A phenylalanine on a helix of the target, UPF0250 protein MOY_02974, marks this site, alongside a C-terminal strand ending in a methionine and two valines. The binder is a nanobody, numbered sequentially along its chain. All structures and outcomes here are computed predictions, not measurements.

Target: MKKDAKKGLRDLRQPAAPPTPKITFPCDYSLKVVGDAAEDFAACVCQVIHRHAPGFDESLIQVVDSRNGRFQSVRIVIKATGEQQLSQLFDALKATGRVHMVV

Starting nanobody: QLQLVESGGGLVQAGGSMRLSCAASGSISKYVVGWHRQAPGKQRELVAAIFDEVTYYDDSVKGRFTISRDNTKNTVYLQMNSLKVEDTAVYYCARGQSYWTYGPPYWGQGTQVTVSS

Folding the sequences together gives this model.
């Protein structure tokens, strides 16, 4: 279908469907892994990440409590090498039973 | 094809409050949803996210911003209190592809928030 490009304006509030998300690999991939606050939560997360994205610098992670202290986020950057790697990482994080959300 | 439409932005004095809304054309209940912002000359950054009752906030907005949602209306909100000039940005609504693969999310078109001193 030919769009109405001509007439000077577009109508830019009428967007096309949002694009399907894509990731270009390899890349630095920022993760914020959120789960119940616990003394060993960051260690649990790091153990899983070491298995699926080895070589990240554990000394650079940040562990941050939620407002009311019920949750913690482990904030980390990994080298992502492919969609299968990320899928396996996320499945492994889910399998711990301790992760509520990864952003 | 999911569509996300933000509203509620505008001009506000520093110290003021503003509430952003994002209407989704499809269900958000089983997804991570969130707000990002992009200030002039900066990269787009995650501000807040929510899944079920679990929330995440960037350190720069913790204590001042609250994300919430109404699954029956497929709408996510960002309540912004104690606004600072530094909060000036285009705010984008976003929904993840699934629980475990939030980014890169689907994006809305953005709404401008301008905080004046």
């Amino acid at each position: 279908m030919k769009k109405d490009a001509k007439k000077g304006l577009r109508d830019l509030r009428q967007p096309a469907a949002p694009p399907t998300p894509k990731i270009t690999f390899p890349c630095d991939y920022s993760l914020k892994v959120v789960g119940d606050a616990a003394e060993d939560f960051a260690a649990c997360v790091c153990q899983v990440i070491h298995r699926h994205a080895p070589g990240f610098d554990e000394s650079l992670i940040q562990v941050v409590d939620s407002r009311n202290g019920r949750f913690q986020s482990v904030r980390i950057v990994i080298k992502a090498t492919g969609e299968q790697q990320l899928s396996q990482l996320f499945d492994a994080l889910k399998a711990t039973g301790r992760v509520h959300m990864v952003v | 094809q999911l569509q996300l439409v933000e509203s509620g932005g505008g001009l506000v004095q520093a110290g003021g409050s503003m509430r952003l809304s994002c209407a989704a054309s499809g269900s958000i209940s089983k997804y991570v949803v969130g707000w990002h912002r992009q200030a002039p000359g900066k990269q787009r950054e995650l501000v807040a996210a929510i899944f079920d009752e679990v929330t995440y906030y960037d350190d720069s907005v913790k204590g001042r911003f609250t994300i919430s949602r109404d699954n029956t209306k497929n709408t996510v909100y960002l309540q912004m209190n104690s606004l600072k000039v530094e909060d000036t940005a285009v705010y984008y609504c976003a929904r993840g592809q699934s629980y475990w693969t939030y980014g890169p999310p689907y994006w809305g078109q953005g709404t401008q928030v301008t905080v004046s001193s």

Each trial modifies the best design so far, called the parent. The first change, W100Y in CDR3, gives a better predicted binder and is kept. Tryptophan lies against target F90, K94, V99 and V102, while tyrosine retains only F90 and V102. The smaller ring may let the binder settle differently, since its E53 gains a salt bridge to target R70 and its Y56 reaches target V34.

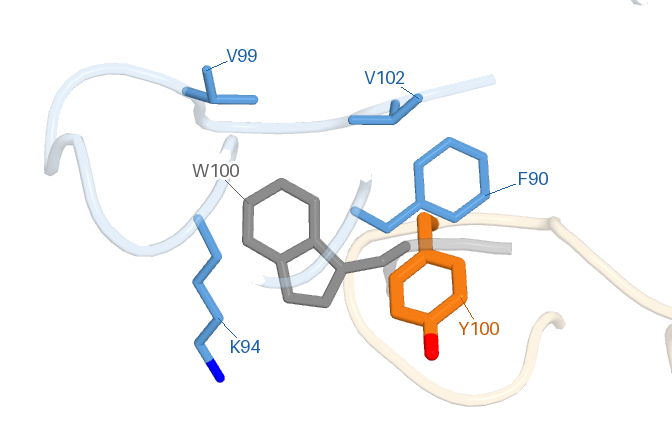
W100Y, with the old side chain gray, the new one orange, and target F90, K94, V99 and V102 blue. Here and below, any dashes link polar atoms that lie close in one sampled model; the text goes by what most predictions agree on, which may be fewer bonds.

A49W in CDR2 makes predicted binding far weaker. Alanine only grazes target M101 and V103, and with tryptophan no reliable binding arrangement emerges. There is probably no room for so large a ring.

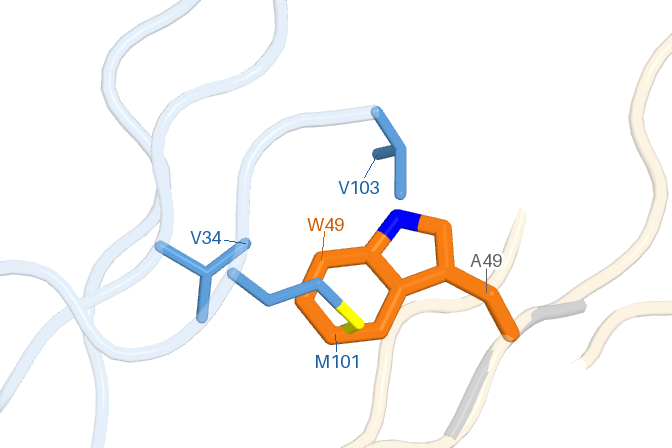
A49W overlaid on the parent's pose, near target V34, M101 and V103.

With V54I+Y102V, in CDR2 and CDR3, predicted affinity is lower. Position 54 still meets target F71 and H100, and position 102 still meets target E83, L86 and F90. However, binder Y99 and T101 lose their backbone hydrogen bonds to target V102. Either change could be responsible.

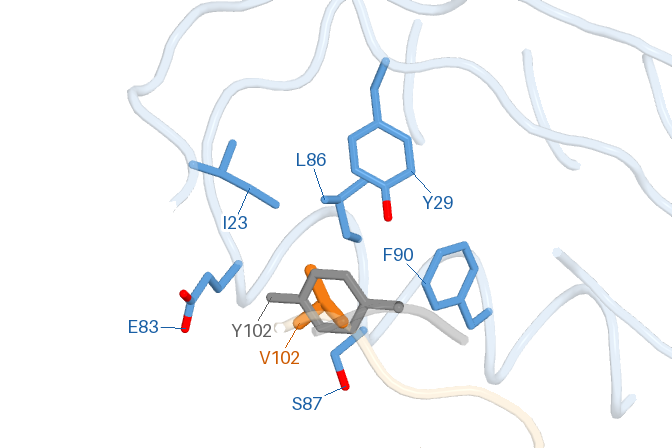
Y102V among target Y29, E83, L86 and F90.

Y99M+Y100F in CDR3 yields a poorer predicted binder. Binder Y99 hydrogen-bonds to the backbones of target F90, K94 and V102, whereas methionine finds no lasting contact. The pose shifts, and F100 spreads onto target L93, K94 and V99, but the added hydrophobic packing apparently does not compensate.

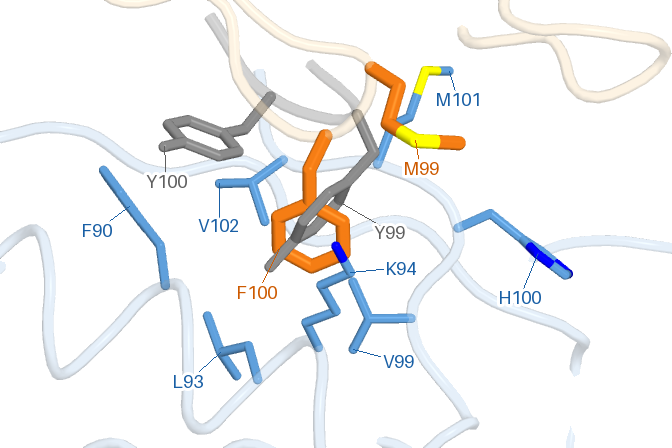
Y99M+Y100F beside target F90, L93, K94 and V102.

Y56E+Y100W, in CDR2 and CDR3, is expected to reduce affinity. Glutamate forms a salt bridge with target R75 and a hydrogen bond to S73, but gives up tyrosine's packing on target V34 and V103. Tryptophan leaves target F90 as the pose moves. Because this also reverses the first change, glutamate's own effect is unclear.

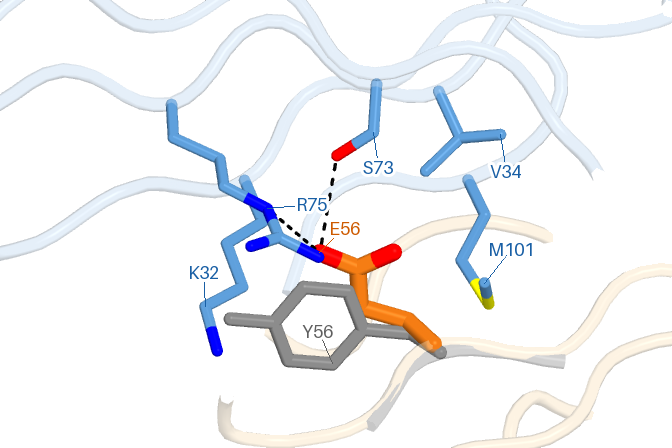
Y56E near target K32, V34, S73 and R75, with the parent overlaid on the new pose.

The modelled interface deteriorates with P105R in CDR3. Proline only brushes target T20, and arginine finds no steady partner, yet binder Y99 loses its backbone bond to target V102. Proline's rigidity may help shape the loop.

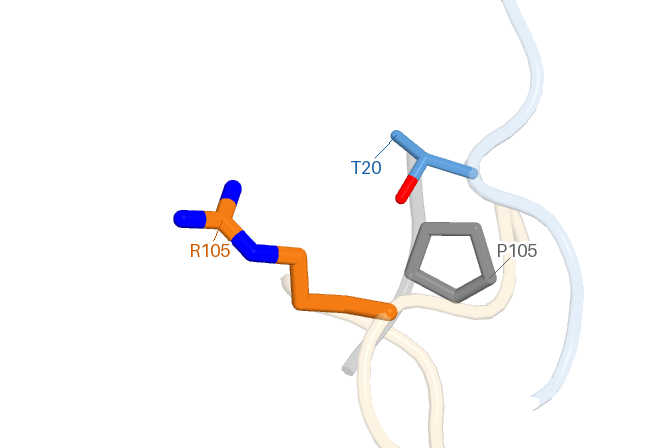
P105R beside target T20.

V32W+V54W, in CDR1 and CDR2, is a far poorer predicted binder. Binder V32 rests on target M101, and V54 on target F71 and H100. With both enlarged, the nanobody cannot be placed with confidence, which suggests crowding at one or both positions.

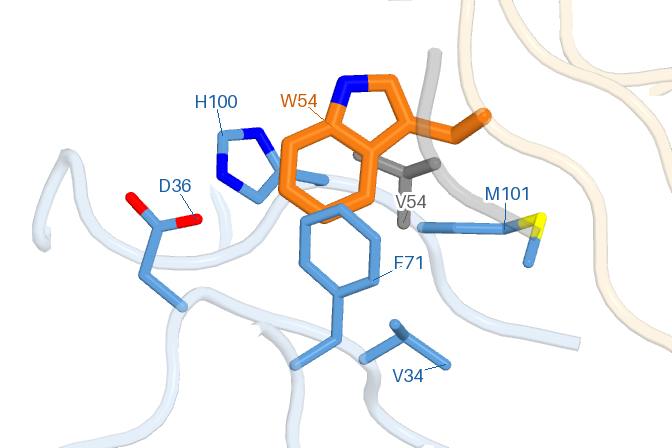
V54W near target V34, F71, H100 and M101.

Predicted binding is weaker with Y102I. Tyrosine lies along the target helix at E83, L86 and F90, while isoleucine ends up at target V102 and V103 in a shifted pose. A shorter, branched side chain seems less suited to that helix face.

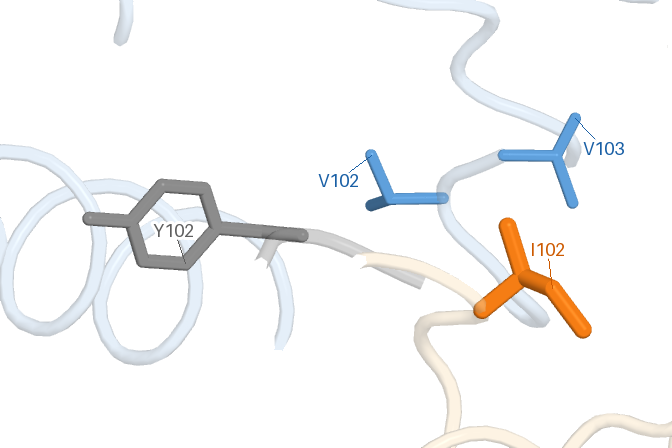
Y102I by target V102 and V103, with the parent overlaid on the new pose.

Y99F lowers predicted affinity. Removing the hydroxyl costs the hydrogen bonds to the backbone of target F90 and K94. Backbone pairing with target V102 also goes, and the ring merely skims target K94 and H100. In this parent, the hydroxyl appears to anchor the loop.

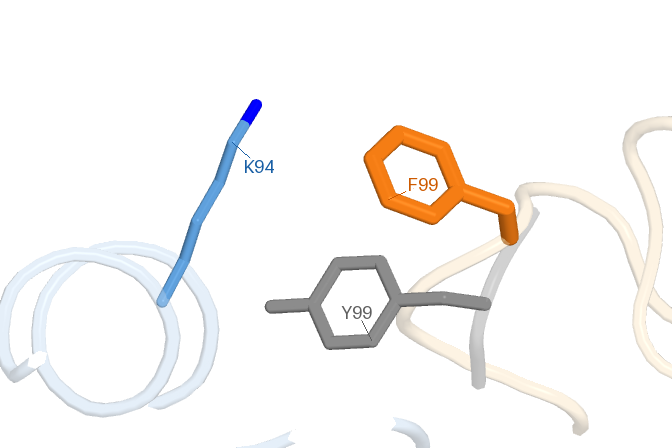
Y99F by target K94, with the parent overlaid on the new pose.

S98R+Y99F in CDR3 is expected to enhance affinity and becomes the parent. F99 lacks tyrosine's hydroxyl bonds but now nestles against target F90, K94, M101 and V102, keeping the backbone pairing. Binder Y102 gains a hydrogen bond to target E83. Only S98R separates this from the previous trial, and since neither serine nor arginine steadily touches the target, it may act through loop conformation.

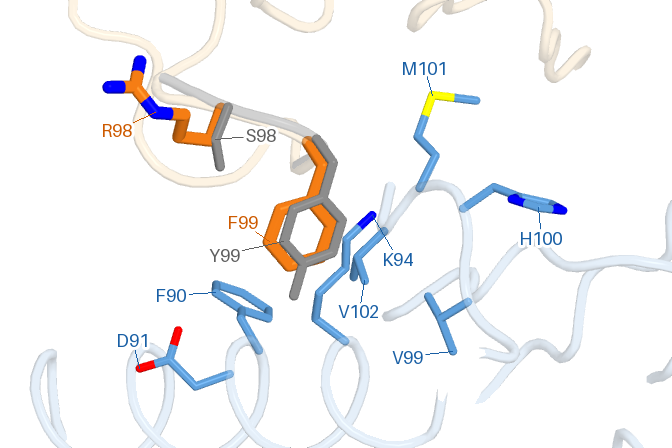
S98R+Y99F with target F90, K94, M101 and V102.

For Y100I+Y102I, predicted binding is weaker. Position 100 trades target F90 for K94. Position 102 abandons target I23, Y29, E83, L86 and F90 for the terminal strand. Both isoleucines make backbone bonds to target V102, apparently a poor exchange for the aromatic packing and the hydrogen bond to E83.

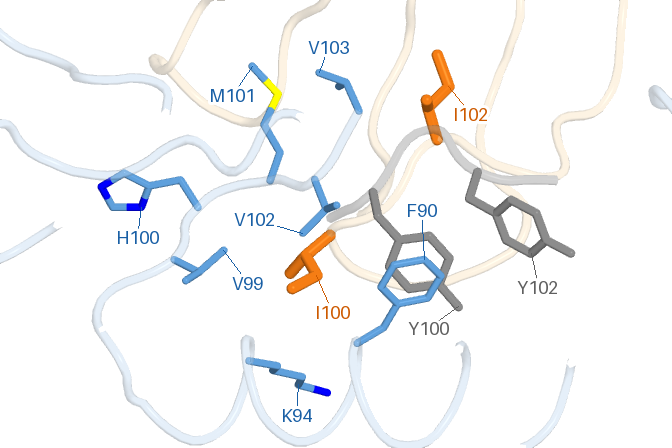
Y100I+Y102I near target F90, K94, V102 and V103, with the parent overlaid on the new pose.

I50E in CDR2 gives a poorer predicted binder. Both side chains scarcely reach target M101, but the pose shifts and neighbouring binder F51 loses its hold on that methionine. Swapping a hydrophobic residue for a charge may disturb the support beneath CDR2.

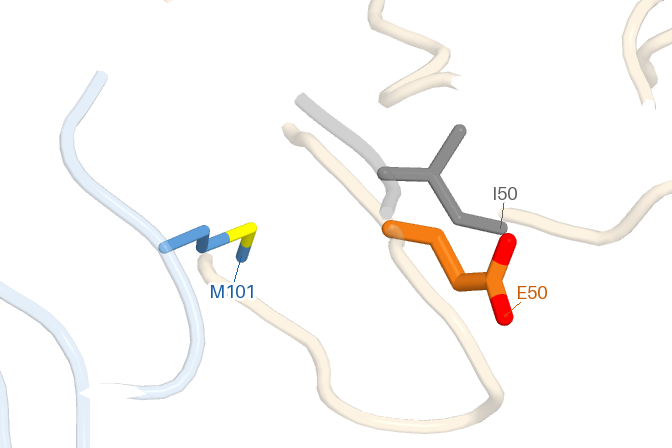
I50E beside target M101.

With Q97E+T101P in CDR3, the modelled interface improves greatly, and both changes are kept. Proline cannot donate a backbone hydrogen bond, and threonine's pairing with target V102 disappears, but the ring fits against target F90, V102 and V103. Binder R98 now pairs with that strand in place of F99. E97 just grazes target V102, where glutamine had no stable contact. Proline plausibly stiffens the loop against a hydrophobic patch, though neither change is tested alone.

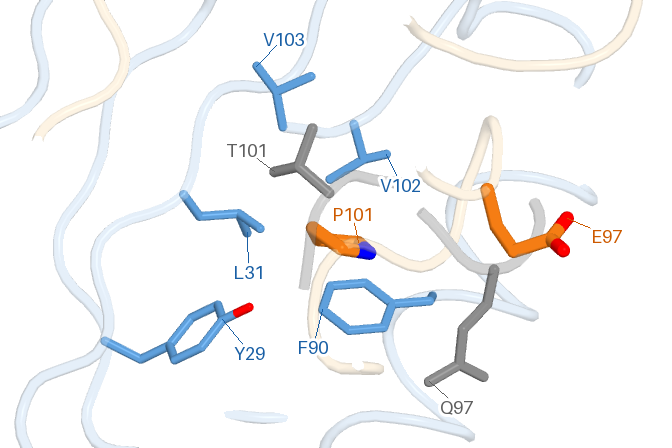
Q97E+T101P with target Y29, F90, V102 and V103.

G96S+R98S in CDR3 makes predicted affinity much lower. Position 96 has no lasting contact either way. S98 keeps the backbone bond to target V102 but loses arginine's packing on target M101 and its hydrogen bond to the H100 backbone. That loss may matter, as may glycine's conformational freedom.

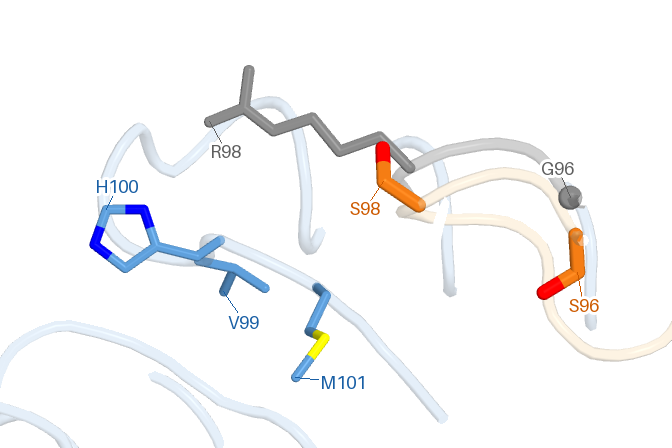
G96S+R98S near target V99, H100 and M101.

F99I is expected to reduce affinity sharply. Isoleucine keeps phenylalanine's contacts with target K94 and V99 and even adds F90, while binder Y102 loses target F25. The contacts do not explain so large a drop.

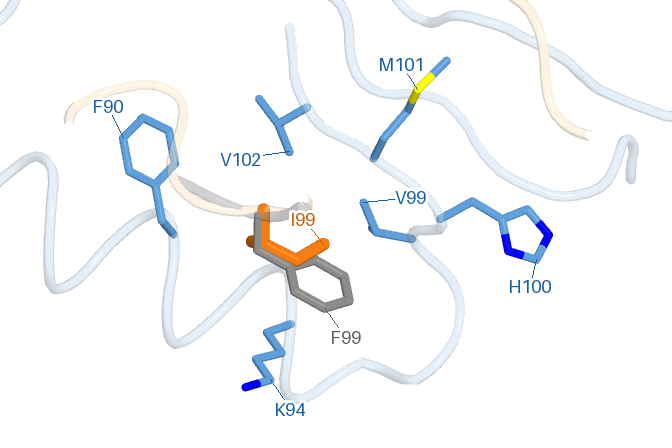
F99I among target F90, K94 and V99.

Y100S leaves predicted binding about the same, so the parent stays. Tyrosine rests on target F90 and hydrogen-bonds to D91, whereas serine hardly reaches F90. New contacts from binder P101 to target Y29 and L86 may offset the loss.

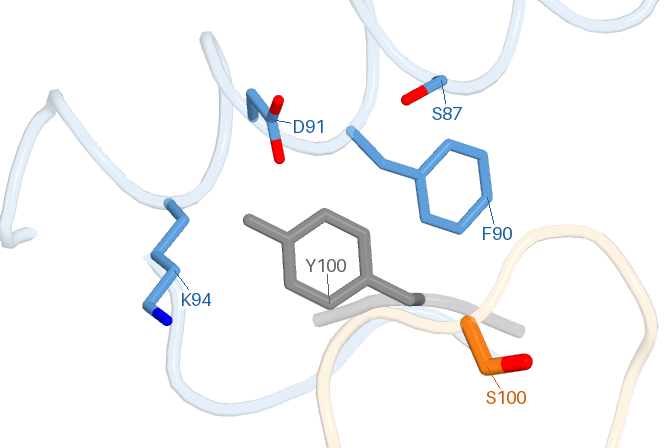
Y100S beside target S87, F90, D91 and K94.

The best design overall carries Q97E+S98R+Y99F+W100Y+T101P and is a far better predicted binder than the start, with a confidently modelled interface.

Final nanobody: QLQLVESGGGLVQAGGSMRLSCAASGSISKYVVGWHRQAPGKQRELVAAIFDEVTYYDDSVKGRFTISRDNTKNTVYLQMNSLKVEDTAVYYCARGERFYPYGPPYWGQGTQVTVSS

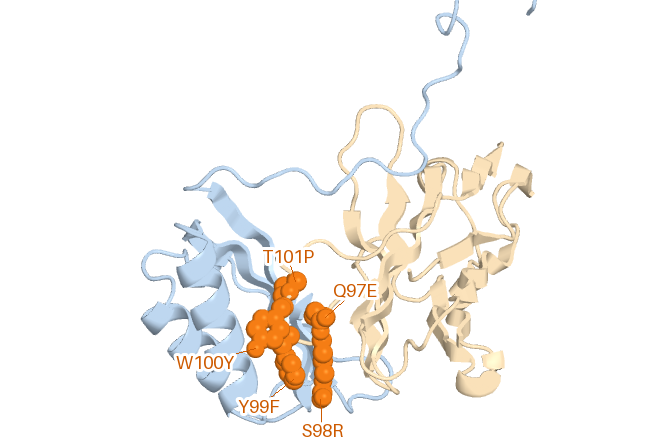
The final complex, with the target pale blue, the binder pale orange and the changed side chains as orange spheres.

The predictions favor a CDR3 that spans the target's helix and terminal strand. In the binder, that means R98 along target H100 to V102, an aromatic ring at 99 against target K94, and P101, introduced with E97, on target F90. They also favor tyrosine at 102, which combines hydrophobic packing with a hydrogen bond to target E83. Position 100 prefers tyrosine to tryptophan early on and tolerates serine in the final loop.

Outside CDR3, the favored binder keeps V32 and F51 on target M101, a compact V54 on target F71, and Y56 across target K32 and V34. Its acidic E53 and D59 pair with target R70 and R75.

The predictions argue against tryptophan at binder position 49 or at 32 and 54 together, glutamate at 50, arginine at 105, and aliphatic replacements at 99 or 102. They also depend on context: phenylalanine at 99 is disfavored alone but favored with arginine beside it.